Researcher: The target is a Rieske domain-containing protein from Bacteroidota: MRRTKALLLFTLLLWMVSCVEEAPRFTVPYARVFFRVDLNGLDYDLTPFSYKIYLQGRRAGEATGYGGLLLFRRAEDLLFAYDLCCPHEDDRTVKVSPTSDGKAVCPKCGSVFVTIHGLGSVESGPSTEPLQLYQVRKESNLDAVFLITN

The starting binder is a nanobody, numbered sequentially along its chain: QVQLVETGGGLVQPGGSLRLSCTASGFTFSDYVMRWVRQAPGKGLEWLSGIFANGDLTTYADSVKGRFTISRDNAKNTLYLQMNSLQPDDTAVYFCAASNGFGGKSYTGQEGKHYWGQGTQVTVSS

Structure prediction before any mutation:
Amino acid sequence: MRRTKALLLFTLLLWMVSCVEEAPRFTVPYARVFFRVDLNGLDYDLTPFSYKIYLQGRRAGEATGYGGLLLFRRAEDLLFAYDLCCPHEDDRTVKVSPTSDGKAVCPKCGSVFVTIHGLGSVESGPSTEPLQLYQVRKESNLDAVFLITN
Amino acid sequence: QVQLVETGGGLVQPGGSLRLSCTASGFTFSDYVMRWVRQAPGKGLEWLSGIFANGDLTTYADSVKGRFTISRDNAKNTLYLQMNSLQPDDTAVYFCAASNGFGGKSYTGQEGKHYWGQGTQVTVSS
């Protein structure tokens, strides 16, 4: 009887540990991202080593996430995409501002994020979470078209 | 008011070298990302190289990687392009370009600022 009660208690503890959610964590509240970038078209001004900000879709069905999109073009065919919202502030209206030396800064809390490696990692400040990343997929080499999703 | 002036172009034989300079005025040079772009006869613009405002990071198009070197001197408001191992396909007008890092209007109404020089001719011919 004591051994069977101990086994039940142990299995309950395993169940409680197994109930911990391991799903990917968003660093900002979830909002849909579906957005097309055309480097030879509307986005010709997104040149290597520059940023571009998108606050709303340009075509039916497009969505730009929680605070908007922040794109960084690292090279001819390499883009990184982040949510514009500061992950520390958790307020869709508090948006990071990119710098000319490869960073993004929250104007409210002062957190600094590194944007050049595709990670959005915290360099300094109160944030404990990185910028929210989005997926970037190249659709055509000749057209320089990229799809931004989550 | 804003001015970018390229110098150092000219005629060079295949395998030769040139150093281009771009002198900036009318804006805070040390706050701007700088780039070199070229246009060959009858062709579109080709982006070549970029450098961050503080000079910490550079990038190159595959067509010039290993042959061309971008650098900047923020104290002199000057951008450089060292071009080595020049070939006839490098014949073009070379432009200096500056950007404040925005490809459009920011959420705070801050606009992308993009400035271009007038270009300097580079001709590689025997």

Modeller: Every structure and change in binding described here is a prediction rather than a measurement.

Researcher: What would you expect from Phe52→Arg in the binder?

Modeller: Expect far weaker binding. Phe52, in CDR2, rests against the target's Phe49, Phe72, Asp101, Gly102 and Ile116. With arginine, no reliable binding arrangement emerges, plausibly because this largely hydrophobic patch accommodates a charge poorly.

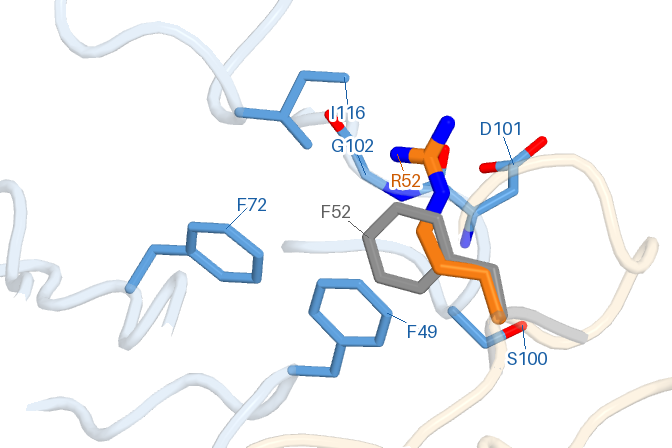
Phe52→Arg laid onto the baseline pose, with the old side chain gray, the new one orange, and target residues including Phe49, Phe72 and Ile116 blue. Dashes in these pictures mark polar contacts in a single prediction; the description keeps to bonds found in a majority of the models.

Researcher: Does Phe52→Tyr make it a weaker binder?

Modeller: Not weaker, just about equivalent in the prediction. Tyrosine keeps most of the ring's contacts, trading target Phe72 for Ser100. Binder Arg35 gains a hydrogen bond to target Ser50, while binder Asp31 and Ala53 lose their contacts with Ser100, so the changes may cancel.

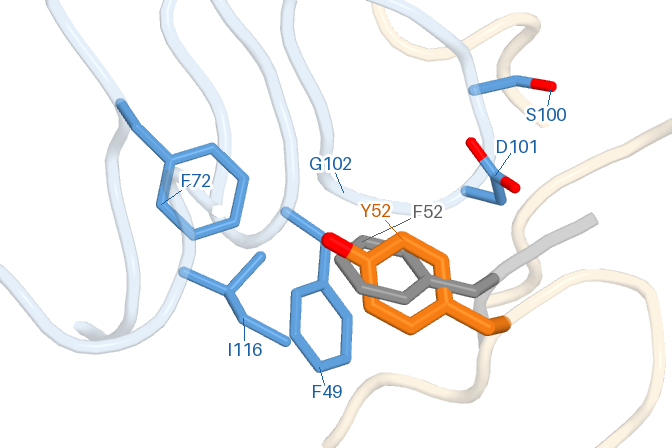
Phe52→Tyr beside target Phe49, Phe72, Ser100 and Ile116.

Researcher: How would you classify the effect of Ala53→Asn on affinity?

Modeller: Predicted to be neutral. This CDR2 alanine touches target Ser100. Asparagine adds a hydrogen bond there and reaches target Asp101, but the cost of stripping water from its amide may offset that.

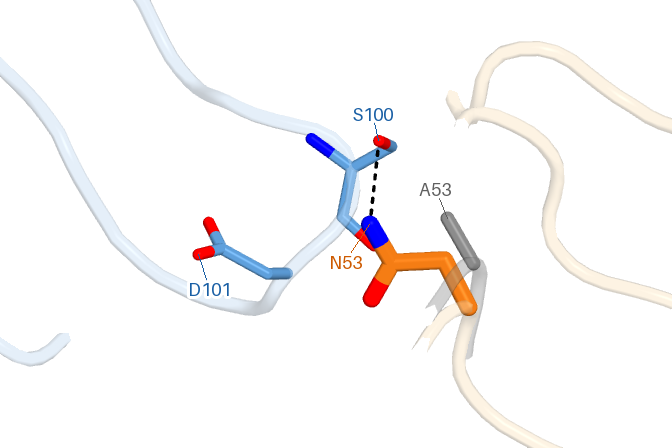
Ala53→Asn with target Ser100 and Asp101.

Researcher: Following Asp31→Arg, how does the design compare with the baseline?

Modeller: It is predicted to bind comparably. This CDR1 position bonds to target Ser100 through its backbone, which survives the charge reversal. The bond from binder Arg35 to target Ser50 appears again, without evident benefit.

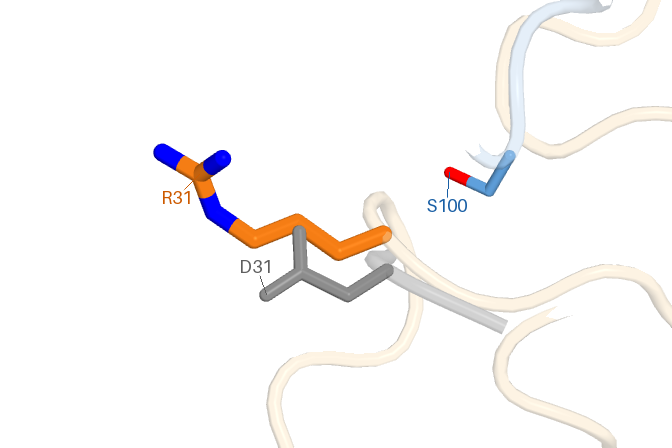
Asp31→Arg with target Ser100.

Researcher: With Gly50→Ile/Ile51→Val, does the binder become less sticky?

Modeller: Yes, less sticky, as modelled. Both original CDR2 residues only graze target Phe49, and the variant cannot be placed with confidence. Isoleucine may crowd the space glycine leaves, but this design cannot separate the two substitutions.

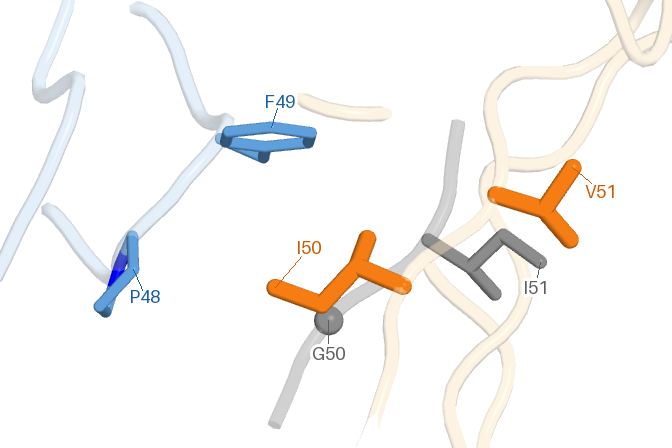
Gly50→Ile/Ile51→Val near target Pro48 and Phe49.

Researcher: Does Asp31→Gly enhance binding?

Modeller: No, predicted binding is essentially unaltered. The backbone bond to target Ser100 persists with no side chain at all, and binder Arg35 again reaches target Ser50.

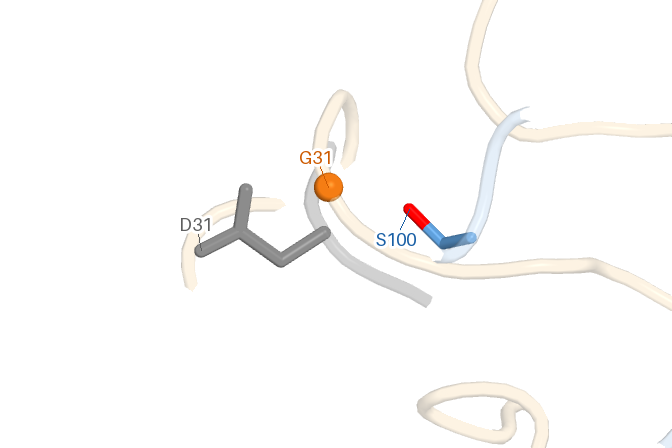
Asp31→Gly with target Ser100.

Researcher: What would you expect from Phe52→Arg/Ala53→Val?

Modeller: Expect much weaker binding. The baseline's ring packing and its alanine contact with target Ser100 give way to no dependable pose. Arginine alone does similar damage, so it is the likely cause, and valine does not rescue it.

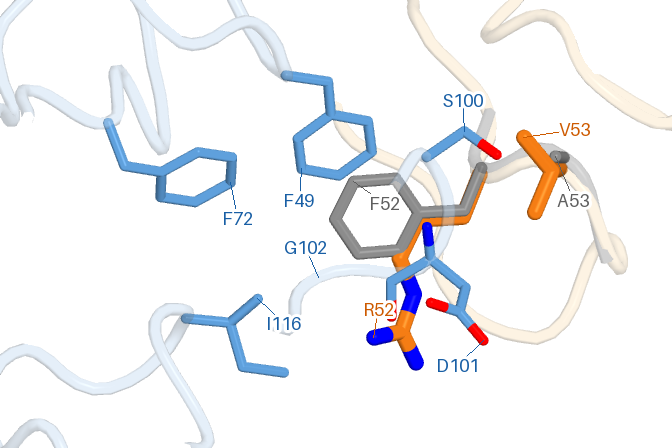
Phe52→Arg/Ala53→Val laid onto the baseline pose, with target Phe49, Phe72, Ser100 and Ile116.

Researcher: Would Asn100→Asp weaken the binder?

Modeller: It is predicted to be stronger, in fact, and becomes the baseline. The CDR3 asparagine has no steady target contact, and aspartate only brushes target Ser100. The benefit may be indirect: binder Arg35 gains hydrogen bonds to target Ser50 and the Phe49 backbone, and the backbone of binder Asn54 bonds to target Asp101.

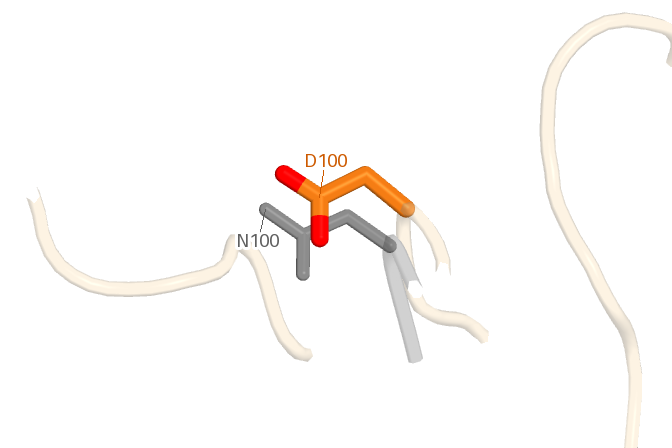
Asn100→Asp, with no target residue close enough to draw.

Researcher: How would you classify Ile51→Val/Phe52→Met?

Modeller: Affinity-enhancing in the prediction, so both carry forward. Position 51 still grazes target Phe49, while methionine keeps only Phe49 and Asp101 of the ring's partners. Binder Leu57 picks up target Ile116, but binder Arg35 loses its bond to Phe49, and binder Tyr107 loses target Leu55 and Leu84.

These contacts do not readily explain the gain, and neither substitution can take sole credit. Valine's acceptance here does suggest that Gly50→Ile causes the earlier pair's setback.

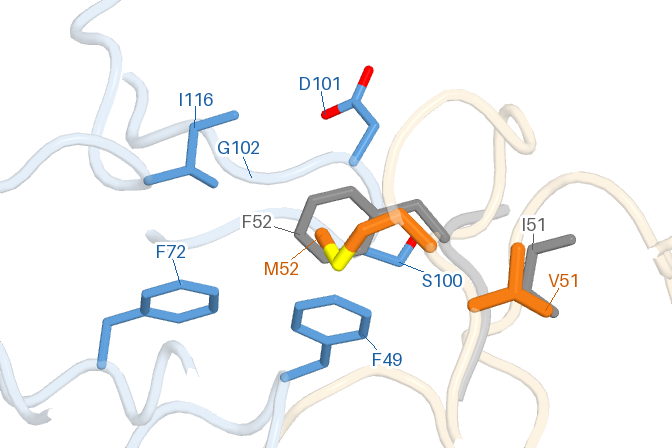
Ile51→Val/Phe52→Met beside target Phe49, Asp101 and Ile116.

Researcher: After Leu57→Glu, how does the design compare with the baseline?

Modeller: It is computed to bind better and is kept. In CDR2, leucine lies against target Phe49, Arg74 and Ile116. Glutamate retains the Ile116 contact and forms a salt bridge with Arg74, a charge pairing that probably explains the gain. Binder Thr59 also bonds to that arginine's backbone.

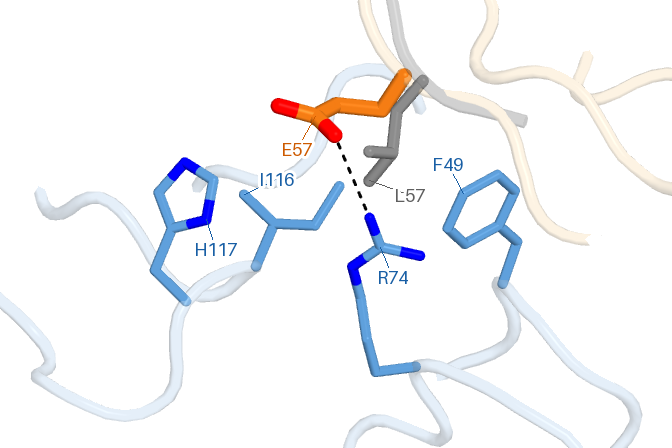
Leu57→Glu among target Phe49, Arg74, Ile116 and His117.

Researcher: Does Gly104→Asn make the binder less sticky?

Modeller: No, it is predicted to be about equally sticky, so glycine stays. A glancing contact between this CDR3 position and target Asp45 becomes a hydrogen bond from the binder's backbone, which may do little more than replace one to water.

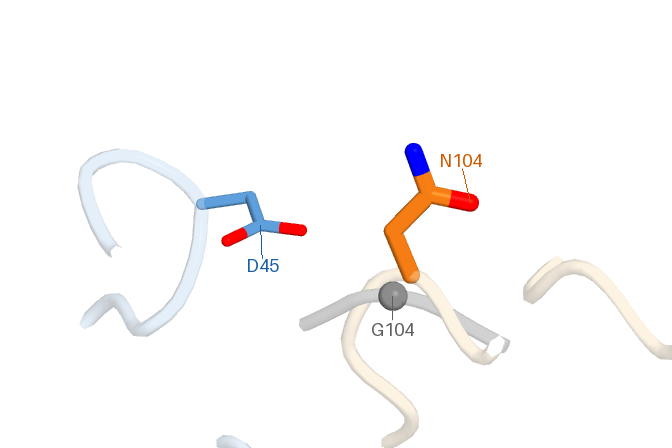
Gly104→Asn with target Asp45.

Researcher: Does Phe102→Leu enhance binding?

Modeller: Yes, it enhances predicted binding and joins the baseline. The CDR3 phenylalanine sits on target Pro98, whereas leucine only skims target Tyr51, Ile53 and Pro98. Binder Tyr107 regains target Leu55, and binder Thr59 loses its bond to target Arg74. A smaller side chain may let the loop settle, though the contacts leave the reason unclear.

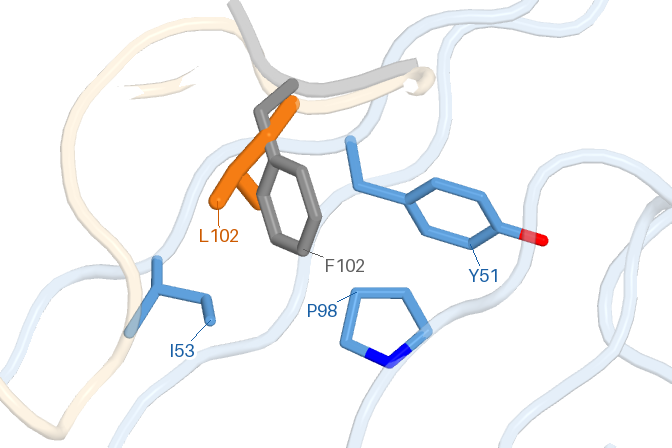
Phe102→Leu beside target Tyr51, Ile53 and Pro98.

Researcher: What would you expect from Lys105→Glu?

Modeller: Expect weaker binding. The CDR3 lysine lightly touches target Ile53, while glutamate finds no steady partner. Binder Trp47 loses contact with target Glu76, and binder Tyr107 loses its hydrogen bond to target Ser97, suggesting that the charge reversal shifts how the binder sits.

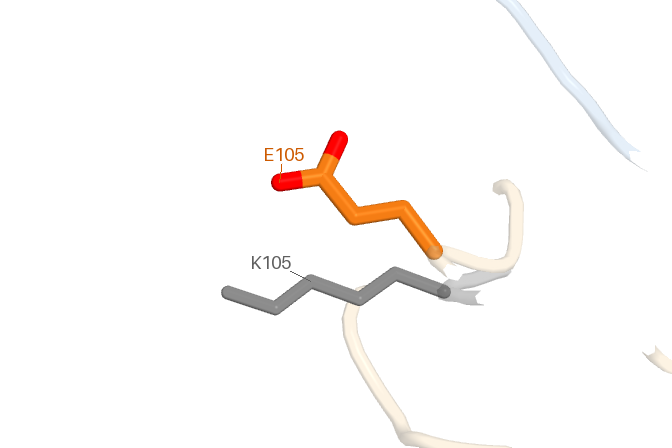
Lys105→Glu, with no target residue near enough to show.

Researcher: Does Thr59→Asp/Ser106→Tyr make a weaker binder?

Modeller: Yes, a far weaker one by prediction, although both positions gain contacts. In CDR2, aspartate keeps threonine's contact with target Phe49, adds target Ala75 and bonds to the Glu76 backbone. In CDR3, tyrosine lies against target Ile53 and Pro98, where serine only grazes Ile53. However, binder Tyr107 loses its hydrogen bonds to target Ser97 and the Lys95 backbone. That loss may outweigh the gains, and either substitution could be responsible.

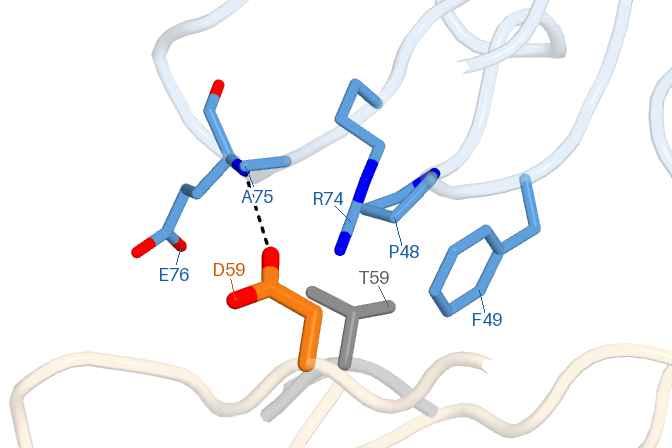
Thr59→Asp near target Phe49, Ala75 and Glu76.

Researcher: How would you classify Asp31→Ser?

Modeller: Neutral for predicted affinity. The backbone bond to target Ser100 holds, as with arginine and glycine. Binder Trp47 loses target Glu76 at no apparent cost, which makes Tyr107's lost bond the likelier explanation for Lys105→Glu.

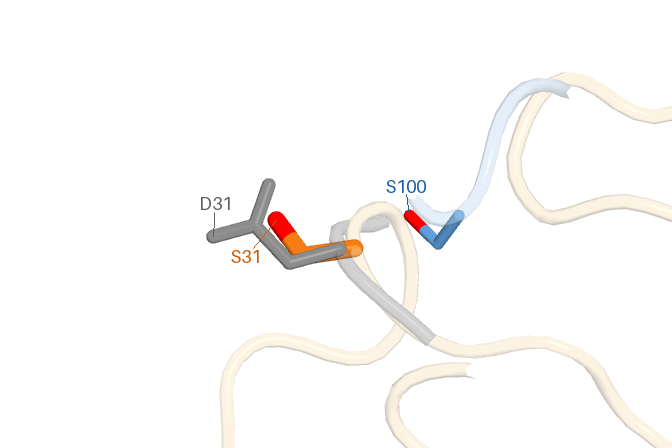
Asp31→Ser with target Ser100.

Researcher: Following Gly104→Arg, how does binding compare with the baseline?

Modeller: It is predicted to be worse. Arginine loses glycine's light touch on target Asp45 and forms no salt bridge. Binder Ser106 gains a bond to the backbone of target Ile53, but binder Trp47 loses target Glu76, and binder Tyr107 loses its bonds to target Lys95 and Ser97. Since asparagine is tolerated here, arginine's length or charge may be what disturbs the loop.

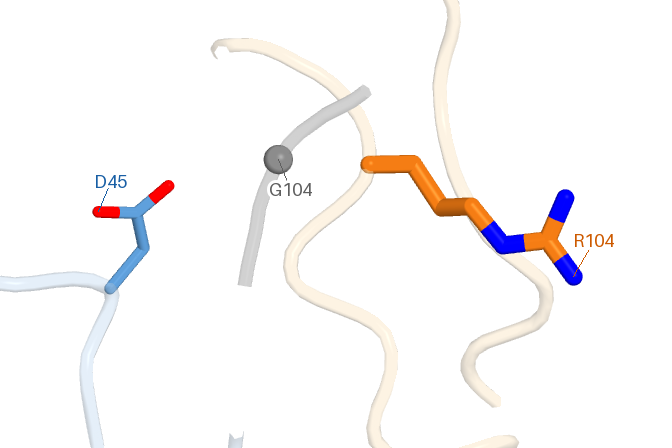
Gly104→Arg with target Asp45.

Researcher: Which design is best overall?

Modeller: The one carrying Ile51→Val/Phe52→Met/Leu57→Glu/Asn100→Asp/Phe102→Leu, which has a confidently modelled interface and is predicted to bind far better than the start: QVQLVETGGGLVQPGGSLRLSCTASGFTFSDYVMRWVRQAPGKGLEWLSGVMANGDETTYADSVKGRFTISRDNAKNTLYLQMNSLQPDDTAVYFCAASDGLGGKSYTGQEGKHYWGQGTQVTVSS

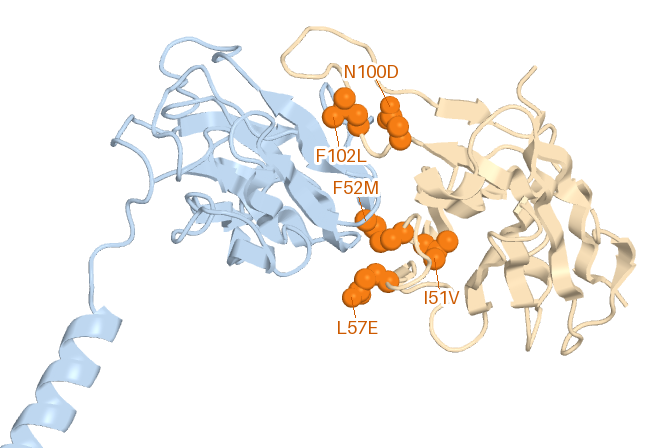
The final complex, with the target pale blue, the binder pale orange and side chains that differ from the start as orange spheres.

Researcher: What does this target want from a binder?

Modeller: The predictions favor a CDR3 that holds Tyr107 against target Ile53, Leu55 and Leu84, with hydrogen bonds to target Lys95 and Ser97, while binder Gly101 and Gly103 pair backbone to backbone with target Tyr51. In that loop they prefer aspartate at 100 and leucine at 102.

In CDR2, they favor an uncharged, largely hydrophobic residue at 52 against target Phe49, best as methionine together with Val51, and glutamate at 57 facing target Arg74. In CDR1, Arg35 supplies hydrogen bonds to target Thr47, Pro48 and Ser50, while position 31 works through its backbone and accepts varied side chains.

They disfavor arginine at binder positions 52 and 104, glutamate at 105, the Thr59→Asp/Ser106→Tyr pair and probably bulk at 50. Extra contacts appear to be a poor trade whenever they cost Tyr107 its hydrogen bonds.